The target is an IS30 family transposase or inactivated derivative from Bacillota, possibly a single domain of it.

Target sequence: MAVYKSITFDNRKKIAALYAKGMSISDISDEVGVALRTLYVELKRGATGKLDQNQRPAYDPVLAQRTYQENIRRRGSGPKRKEVKK

Starting antibody Fv, numbered sequentially along each chain: VH: QVQLVQSGGEVKKPGASVKVSCKASGYTFTIFMISWVRQAPGQGLEWMGWINPHKGKTNYEQKFQGRVTMTTDTSTGTAYMELRSLTSDDTAVYYCARSNGNFWDPDLAFALVVWGQGTTVTVSS VL: DIQLTQSPDSLAVSLGERATINCKSSQSESDDDIDSLLYAWYQQKPGQPPKLLIYWMDVRVSGVPDRFSGSGSGTDFTLTISSLQAEDVAVYYCQQKNYNPPTFGGGTKVDIK

Predicted starting complex, target first:
């Protein structure tokens, strides 16, 4: 089990490549060194609403990176305020 | 097209059993779990259990333990749900539904993506 | 077991207006990212099976109109229809999945006022 830190964009690209091959999420976790729970949250960050060729929720690493950066900005970088629209 | 096609409606007497089939097509049958959900007239959705076609592992809601058997025939891509000792409270539409999670990915991403058309089972004396 | 309480039981909304459906869970996980993975919304029209609209709280299934959105945090989550259309008349169900069993809310019937 790997010890870790927030996911880098290089990690996201590696996750995407392994995921596209049909590798299990558990094996991707070990290969990339990202905790299993963190990887599930990551897959949601990159979720497109479509299924991929392996009939799993499709994962887009660019979308995931963008979503992550948006989430960090809203949670901890400035004053909290209500979202008016999405 | 991913599709789940169920067997036709049935009328049963109390004490009888019913076996509903669900033919899957358009995907590799053994990858995804099949859930069974029922809906009594005018009521909400009630989850009954799932079966993992990969090795036939099942998980049943407690109220159905001992009365329900879920099976699959991987050669035809068909799931079955048998409910025994029927009472009038079992009158419902029975649905099969496929998850978006698979047998080597944990349940955490579980949602019911594709639904069969439903099978009406009427239990009357 | 996790209990889901859906509100309101029924809702009448004028065409083009916003409809808001709430779902409340009896339990939550330790953070919002994990909680968000547990929730889905379904639409059901008379005589039809349910249709998945949104999974993981706010991920819209491909082909679902963007007037449908999900949101929430902790134990409270919401389905919003930003501009109600005639074809949106249906019963809506929330679902939570943790371990087993998954649970459904009791449903919210949406009608046009």
């Amino acid at each position: 089990m790997a010890v870790y830190k927030s996911i880098t964009f290089d990690n996201r690209k590696k996750i995407a490549a392994l995921y596209a091959k049909g590798m299990s999420i558990s094996d991707i976790s070990d290969e990339v060194g990202v905790a299993l729970r963190t990887l599930y949250v990551e897959l949601k960050r990159g979720a497109t609403g479509k299924l991929d060729q392996n009939q799993r929720p499709a994962y887009d690493p660019v979308l995931a990176q963008r979503t992550y950066q948006e989430n960090i900005r809203r949670r901890g970088s400035g004053p909290k305020r209500k979202e008016v629209k999405k | 097209q991913v599709q789940l096609v169920q067997s036709g409606g049935e009328v049963k007497k109390p004490g009888a059993s019913v076996k509903v089939s669900c033919k899957a097509s358009g995907y590799t049958f053994t990858i995804f779990m099949i859930s069974w959900v029922r809906q009594a007239p005018g009521q909400g959705l009630e989850w009954m259990g799932w079966i993992n076609p990969h090795k036939g592992k099942t998980n049943y809601e407690q109220k159905f333990q001992g009365r329900v058997t879920m099976t699959t025939d991987t050669s035809t891509g068909t799931a079955y749900m048998e409910l025994r000792s029927l009472t009038s409270d079992d009158t419902a539409v029975y649905y099969c539904a496929r998850s978006n999670g698979n047998f080597w990915d944990p349940d955490l991403a579980f949602a019911l993506v594709v639904w069969g058309q439903g099978t009406t089972v009427t239990v009357s004396s | 077991d996790i209990q889901l309480t859906q509100s309101p039981d029924s809702l009448a909304v004028s065409l083009g207006e916003r409809a808001t459906i709430n779902c409340k869970s009896s339990q939550s996980e330790s953070d919002d990212d994990i909680d968000s993975l547990l929730y889905a919304w379904y639409q059901q029209k008379p005589g039809q099976p349910p249709k998945l609209l949104i999974y993981w709280m706010d991920v819209r299934v491909s082909g679902v109109p963007d007037r449908f959105s999900g949101s929430g945090s902790g134990t409270d989550f919401t389905l919003t229809i930003s501009s109600l259309q005639a074809e949106d008349v249906a019963v809506y169900y929330c679902q939570q999945k943790n371990y087993n069993p998954p649970t459904f809310g009791g449903g919210t019937k949406v009608d046009i006022k």

All structures and binding effects here are predictions drawn from modelled interfaces, not measurements.

The first variant changes light-chain Tyr55 to Ile, at a framework position that packs against target Pro57. It is expected to be a much weaker binder than the starting design, which is retained. The model cannot place the variant reliably, perhaps because a branched aliphatic side chain lacks the flat ring that suits a proline.

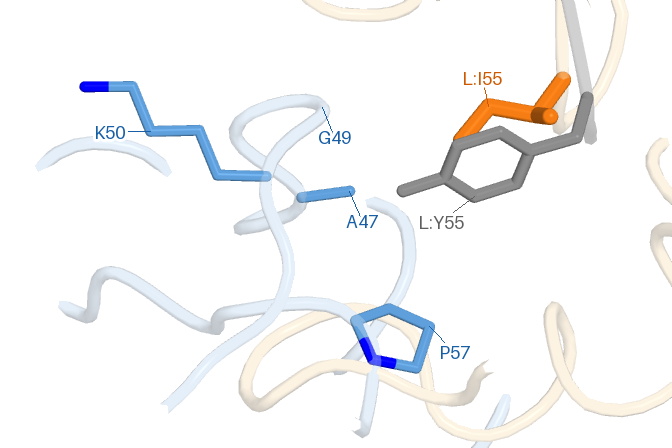
Light-chain Tyr55 to Ile, overlaid on the earlier pose near target Ala47, Gly49, Lys50 and Pro57, with the old side chain gray, the new one orange and the target blue. Throughout, dashed lines are the polar contacts of just the one model drawn; the discussion ignores those that don't recur across predictions.

Heavy-chain Asp107, in CDR-H3, has no lasting target contact and is mutated to Gly. Predicted affinity increases greatly, making this the best design so far. The Gly107 backbone hydrogen-bonds to target Tyr40. Heavy-chain Arg98 and Val113 also reach target Gln55 and Leu51, respectively, while heavy-chain Trp104 leaves target Ser24. Removing the side chain probably lets the loop settle closer.

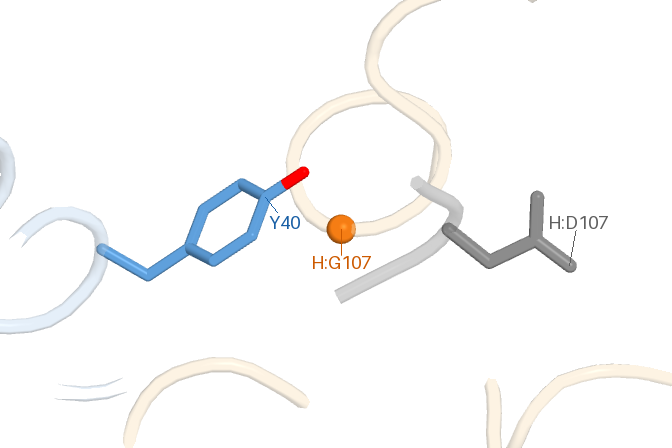
Heavy-chain Asp107 to Gly, with target Tyr40.

With Gly107 in place, the next mutation is light-chain Asp32 to Glu, at a CDR-L1 position with no consistent target contact. By the model, this variant is less likely to bind, and it is dropped. Glu32 finds no partner either. Heavy-chain Asn100 gains contact with target Pro57 and heavy-chain Arg98 loses its hydrogen bond to target Gln55, but these distant shifts offer no clear explanation.

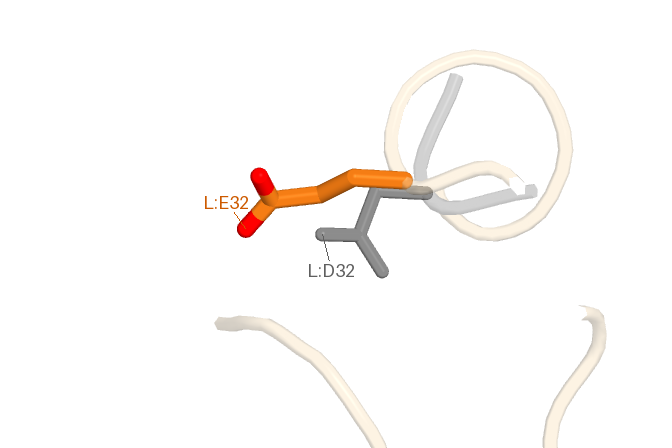
Light-chain Asp32 to Glu, with no target residue near enough to show.

Heavy-chain Asn102, in CDR-H3, only grazes target Arg56 and is changed to Tyr. The result is expected to be a stronger binder and becomes the best design so far. Tyr102 packs against target Gly22 and Arg56, and heavy-chain Trp104 returns to target Ser24. The broad ring probably covers surface that Asn could not, and aromatic faces pair well with arginine.

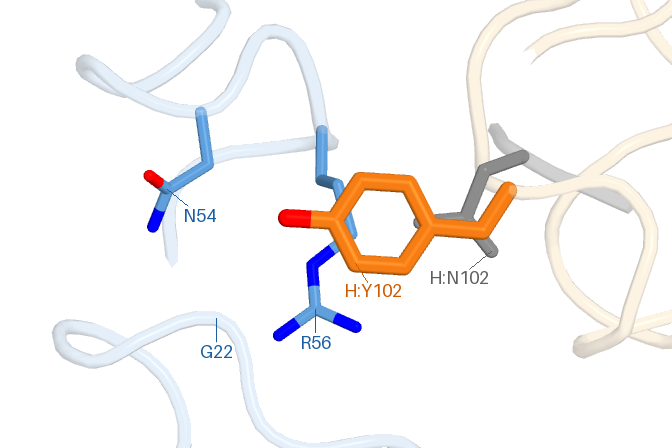
Heavy-chain Asn102 to Tyr, with target Gly22, Asn54 and Arg56.

In the design carrying Gly107 and Tyr102, light-chain Ser36 of CDR-L1 has no persistent contact. Mutating it to Leu leaves predicted affinity about the same, so Ser stays. Leu36 packs against target Tyr40, but light-chain Ile34 and Leu37 lose their respective contacts with target Arg37 and Lys44. The gain and losses may simply cancel.

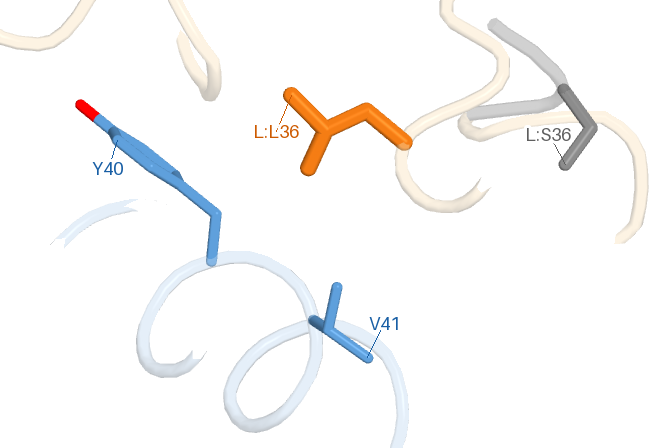
Light-chain Ser36 to Leu, with target Tyr40 and Val41 and the old binder overlaid on the new pose.

Another variant changes light-chain Tyr55, the partner of target Pro57, to Arg. The model finds it far less likely to bind, and Tyr is kept. No dependable pose emerges. Length alone apparently cannot replace the ring, and a positive charge may be unwelcome on this basic target.

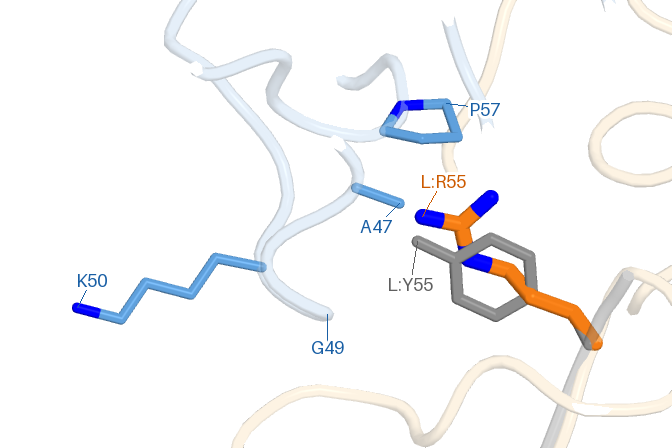
Light-chain Tyr55 to Arg, overlaid on the earlier pose near target Ala47, Gly49, Lys50 and Pro57.

Heavy-chain Tyr102, which lies against target Gly22 and Arg56, is next mutated to Asp. Predicted affinity decreases sharply, and the mutation is discarded. Asp102 does form a salt bridge with target Arg56 and a hydrogen bond to the backbone of target Ile25, but heavy-chain Asp105 already uses those partners. A second carboxylate may crowd the first while giving up the ring's packing, so new polar contacts need not be a net gain.

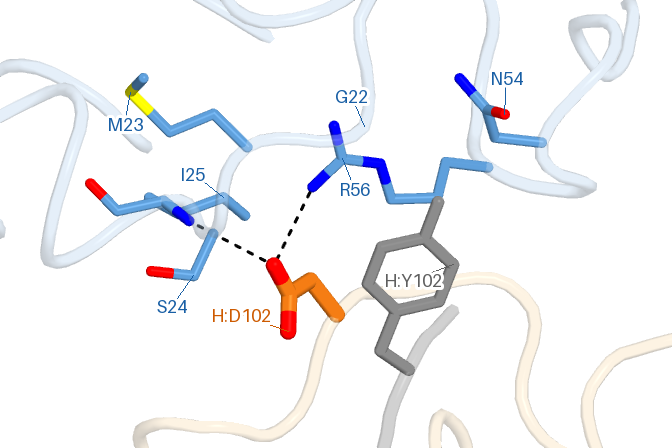
Heavy-chain Tyr102 to Asp, with target Gly22, Met23, Ser24, Ile25, Asn54 and Arg56.

Changing light-chain Tyr55 to Ala removes the ring that meets target Pro57. This variant is expected to be a far weaker binder and is set aside. Its placement on the target is again uncertain. Since branched, charged and small replacements all fare alike, the tyrosine itself seems important, either for the contact or for supporting nearby loops.

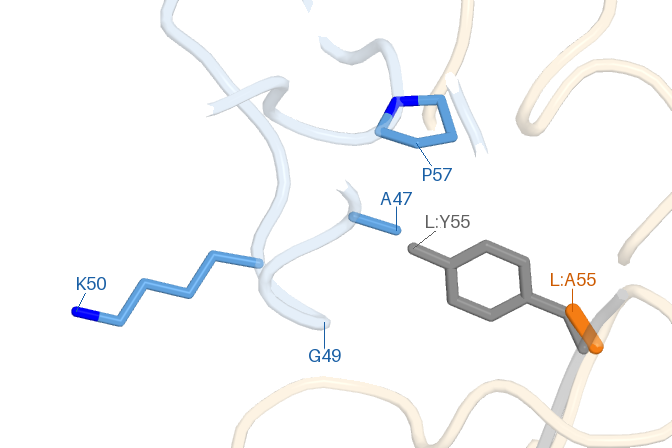
Light-chain Tyr55 to Ala, overlaid on the earlier pose near target Ala47, Gly49, Lys50 and Pro57.

Light-chain Leu37, in CDR-L1, rests on target Tyr40 and Lys44 and is mutated to Ser. Binding becomes less likely, by the model, so Leu remains. Ser37 only brushes target Lys44, and light-chain Ile34 loses contact with target Arg37. A short polar side chain probably leaves this face of the target helix poorly covered.

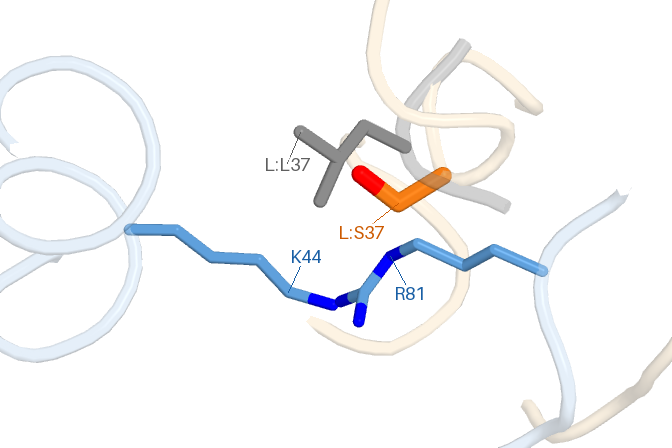
Light-chain Leu37 to Ser, with target Lys44 and Arg81 and the old binder overlaid on the new pose.

The mutation of light-chain Trp56 to Tyr alters a CDR-L2 residue that packs against target Leu43, Lys44, Ala47 and Pro57. Predicted affinity decreases greatly, and Trp is retained. Tyr56 still contacts target Lys44 and Ala47 and has a backbone hydrogen bond to the former, but it misses Leu43 and Pro57. The larger indole seems necessary to span the target's helix and the following loop.

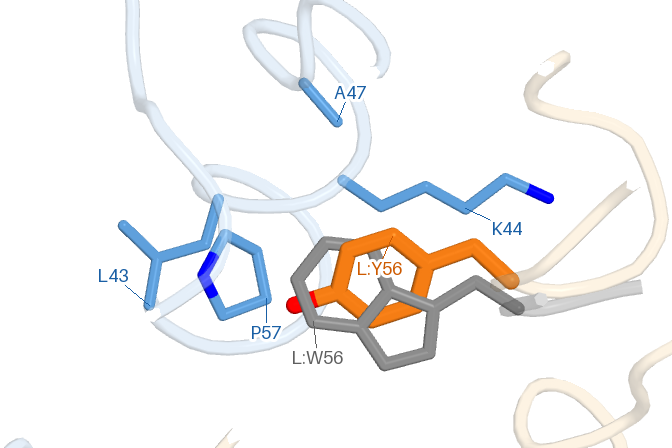
Light-chain Trp56 to Tyr, with target Leu43, Lys44, Ala47 and Pro57.

Heavy-chain Asp105, in CDR-H3, packs against target Ile25, hydrogen-bonds to its backbone and forms a salt bridge with target Arg56. With Asp105 changed to Ser, the antibody is expected to be a much weaker binder, and the variant is dropped. Ser105 holds no stable contact. A short, neutral hydroxyl apparently cannot link the two target segments as the carboxylate does.

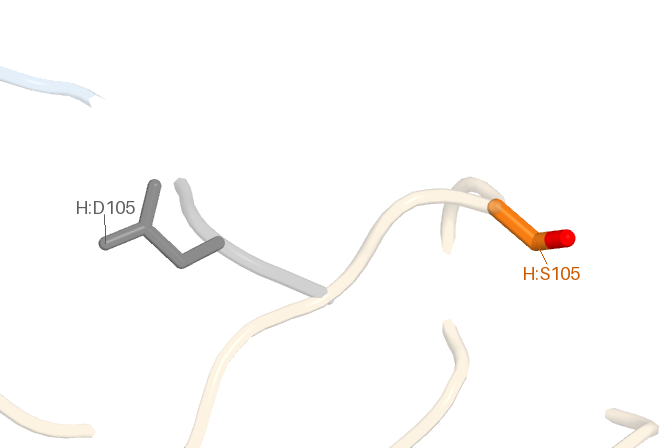
Heavy-chain Asp105 to Ser, with the old binder overlaid on the new pose and no target residue near enough to show.

The same partner of target Ile25 and Arg56, heavy-chain Asp105, is then mutated to Thr. By the model, this variant is far less likely to bind, so Asp stays. Thr105 also fails to engage the target, and heavy-chain Trp104 loses contact with target Ser24. The extra methyl group offers no rescue, which suggests that the carboxylate's charge and geometry are what matter.

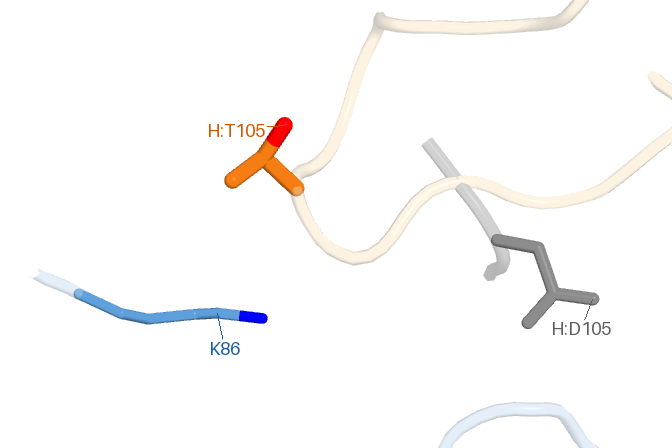
Heavy-chain Asp105 to Thr, with target Lys86 and the old binder overlaid on the new pose.

Heavy-chain Asn100, in CDR-H3, lightly touches target Gln55, Arg56 and Pro57 and is changed to Leu. Predicted affinity increases, and Leu100 joins Gly107 and Tyr102 in the best design so far. It packs against target Pro57, whose nonpolar ring probably suits leucine better than an amide. The wider interface also shifts. Heavy-chain Tyr27 gains contact with target Gln55 as heavy-chain Arg98 loses it, and the backbones of light-chain Asp31 and Asp33 hydrogen-bond to target Arg37.

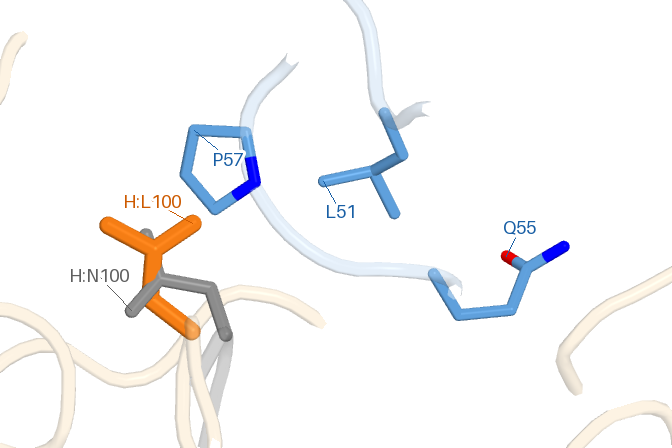
Heavy-chain Asn100 to Leu, with target Leu51, Gln55 and Pro57.

In this design, light-chain Leu37 packs against target Arg37. Mutating the leucine to Val gives what is expected to be a weaker binder, which is not carried forward. Val37 makes no lasting contact, and light-chain Asp31, Asp33 and Ser36 lose their hydrogen bonds to target Arg37. Together with the Ser variant, this suggests that the position needs leucine's reach as well as nonpolar character.

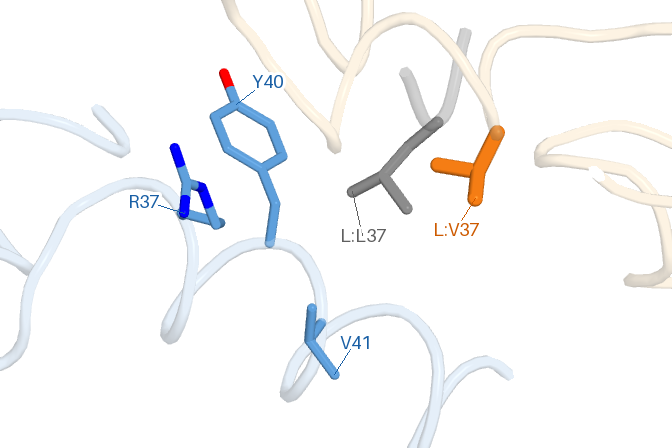
Light-chain Leu37 to Val, with target Arg37, Tyr40 and Val41.

Light-chain Val61, in CDR-L2, makes only glancing contact with target Gly49 and is mutated to Met. The variant is about as likely to bind, by the model, and Val is kept. Met61 likewise just skims target Gly49, so the longer side chain appears to find little to grip.

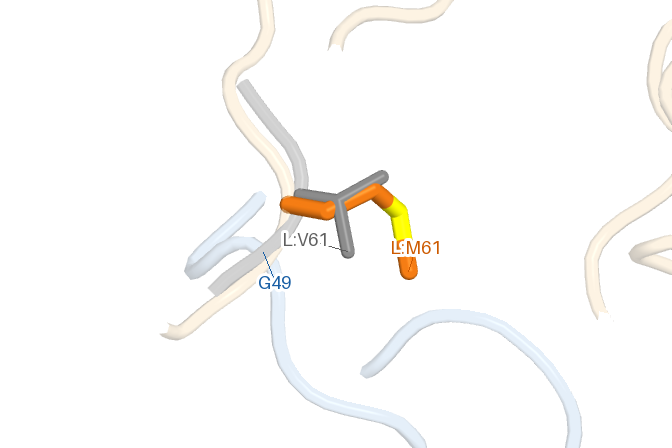
Light-chain Val61 to Met, with target Gly49.

The best design overall carries three heavy-chain mutations: Asn100 to Leu, Asn102 to Tyr and Asp107 to Gly. Its interface is modelled with confidence, and it is expected to be a much stronger binder than the starting design.

Final sequence: VH: QVQLVQSGGEVKKPGASVKVSCKASGYTFTIFMISWVRQAPGQGLEWMGWINPHKGKTNYEQKFQGRVTMTTDTSTGTAYMELRSLTSDDTAVYYCARSLGYFWDPGLAFALVVWGQGTTVTVSS VL: DIQLTQSPDSLAVSLGERATINCKSSQSESDDDIDSLLYAWYQQKPGQPPKLLIYWMDVRVSGVPDRFSGSGSGTDFTLTISSLQAEDVAVYYCQQKNYNPPTFGGGTKVDIK

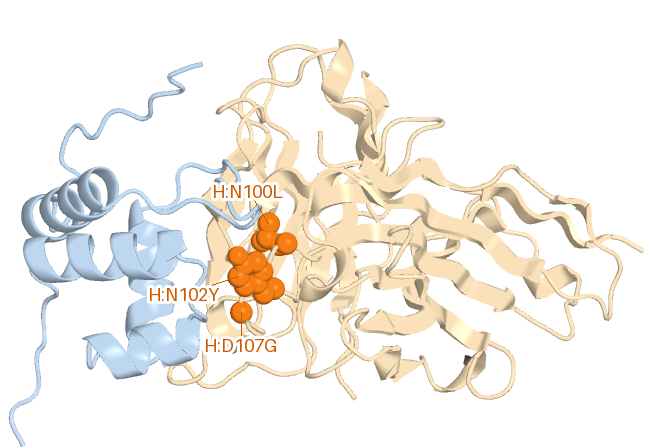
The final complex, with the target pale blue, the binder pale orange and the side chains that differ from the start as orange spheres.

Against this target, the predictions favor aromatic and nonpolar cover around target Pro57, supplied by light-chain Tyr55 and heavy-chain Leu100, with the large ring of light-chain Trp56 on the adjacent helix at target Leu43 and Lys44. At target Arg56, they favor the carboxylate of heavy-chain Asp105, which also holds the target Ile25 backbone, alongside the ring of heavy-chain Tyr102. They also favor Gly at heavy-chain position 107, whose backbone meets target Tyr40, and a long nonpolar side chain at light-chain position 37, against target Arg37.

The predictions argue against replacing light-chain Tyr55 with Ile, Arg or Ala, shrinking light-chain Trp56 or Leu37, exchanging heavy-chain Asp105 for a neutral hydroxyl, or placing a second acid at heavy-chain position 102. Lengthening light-chain Asp32 to Glu is also disfavored, while extra bulk at light-chain positions 36 and 61 brings no predicted benefit.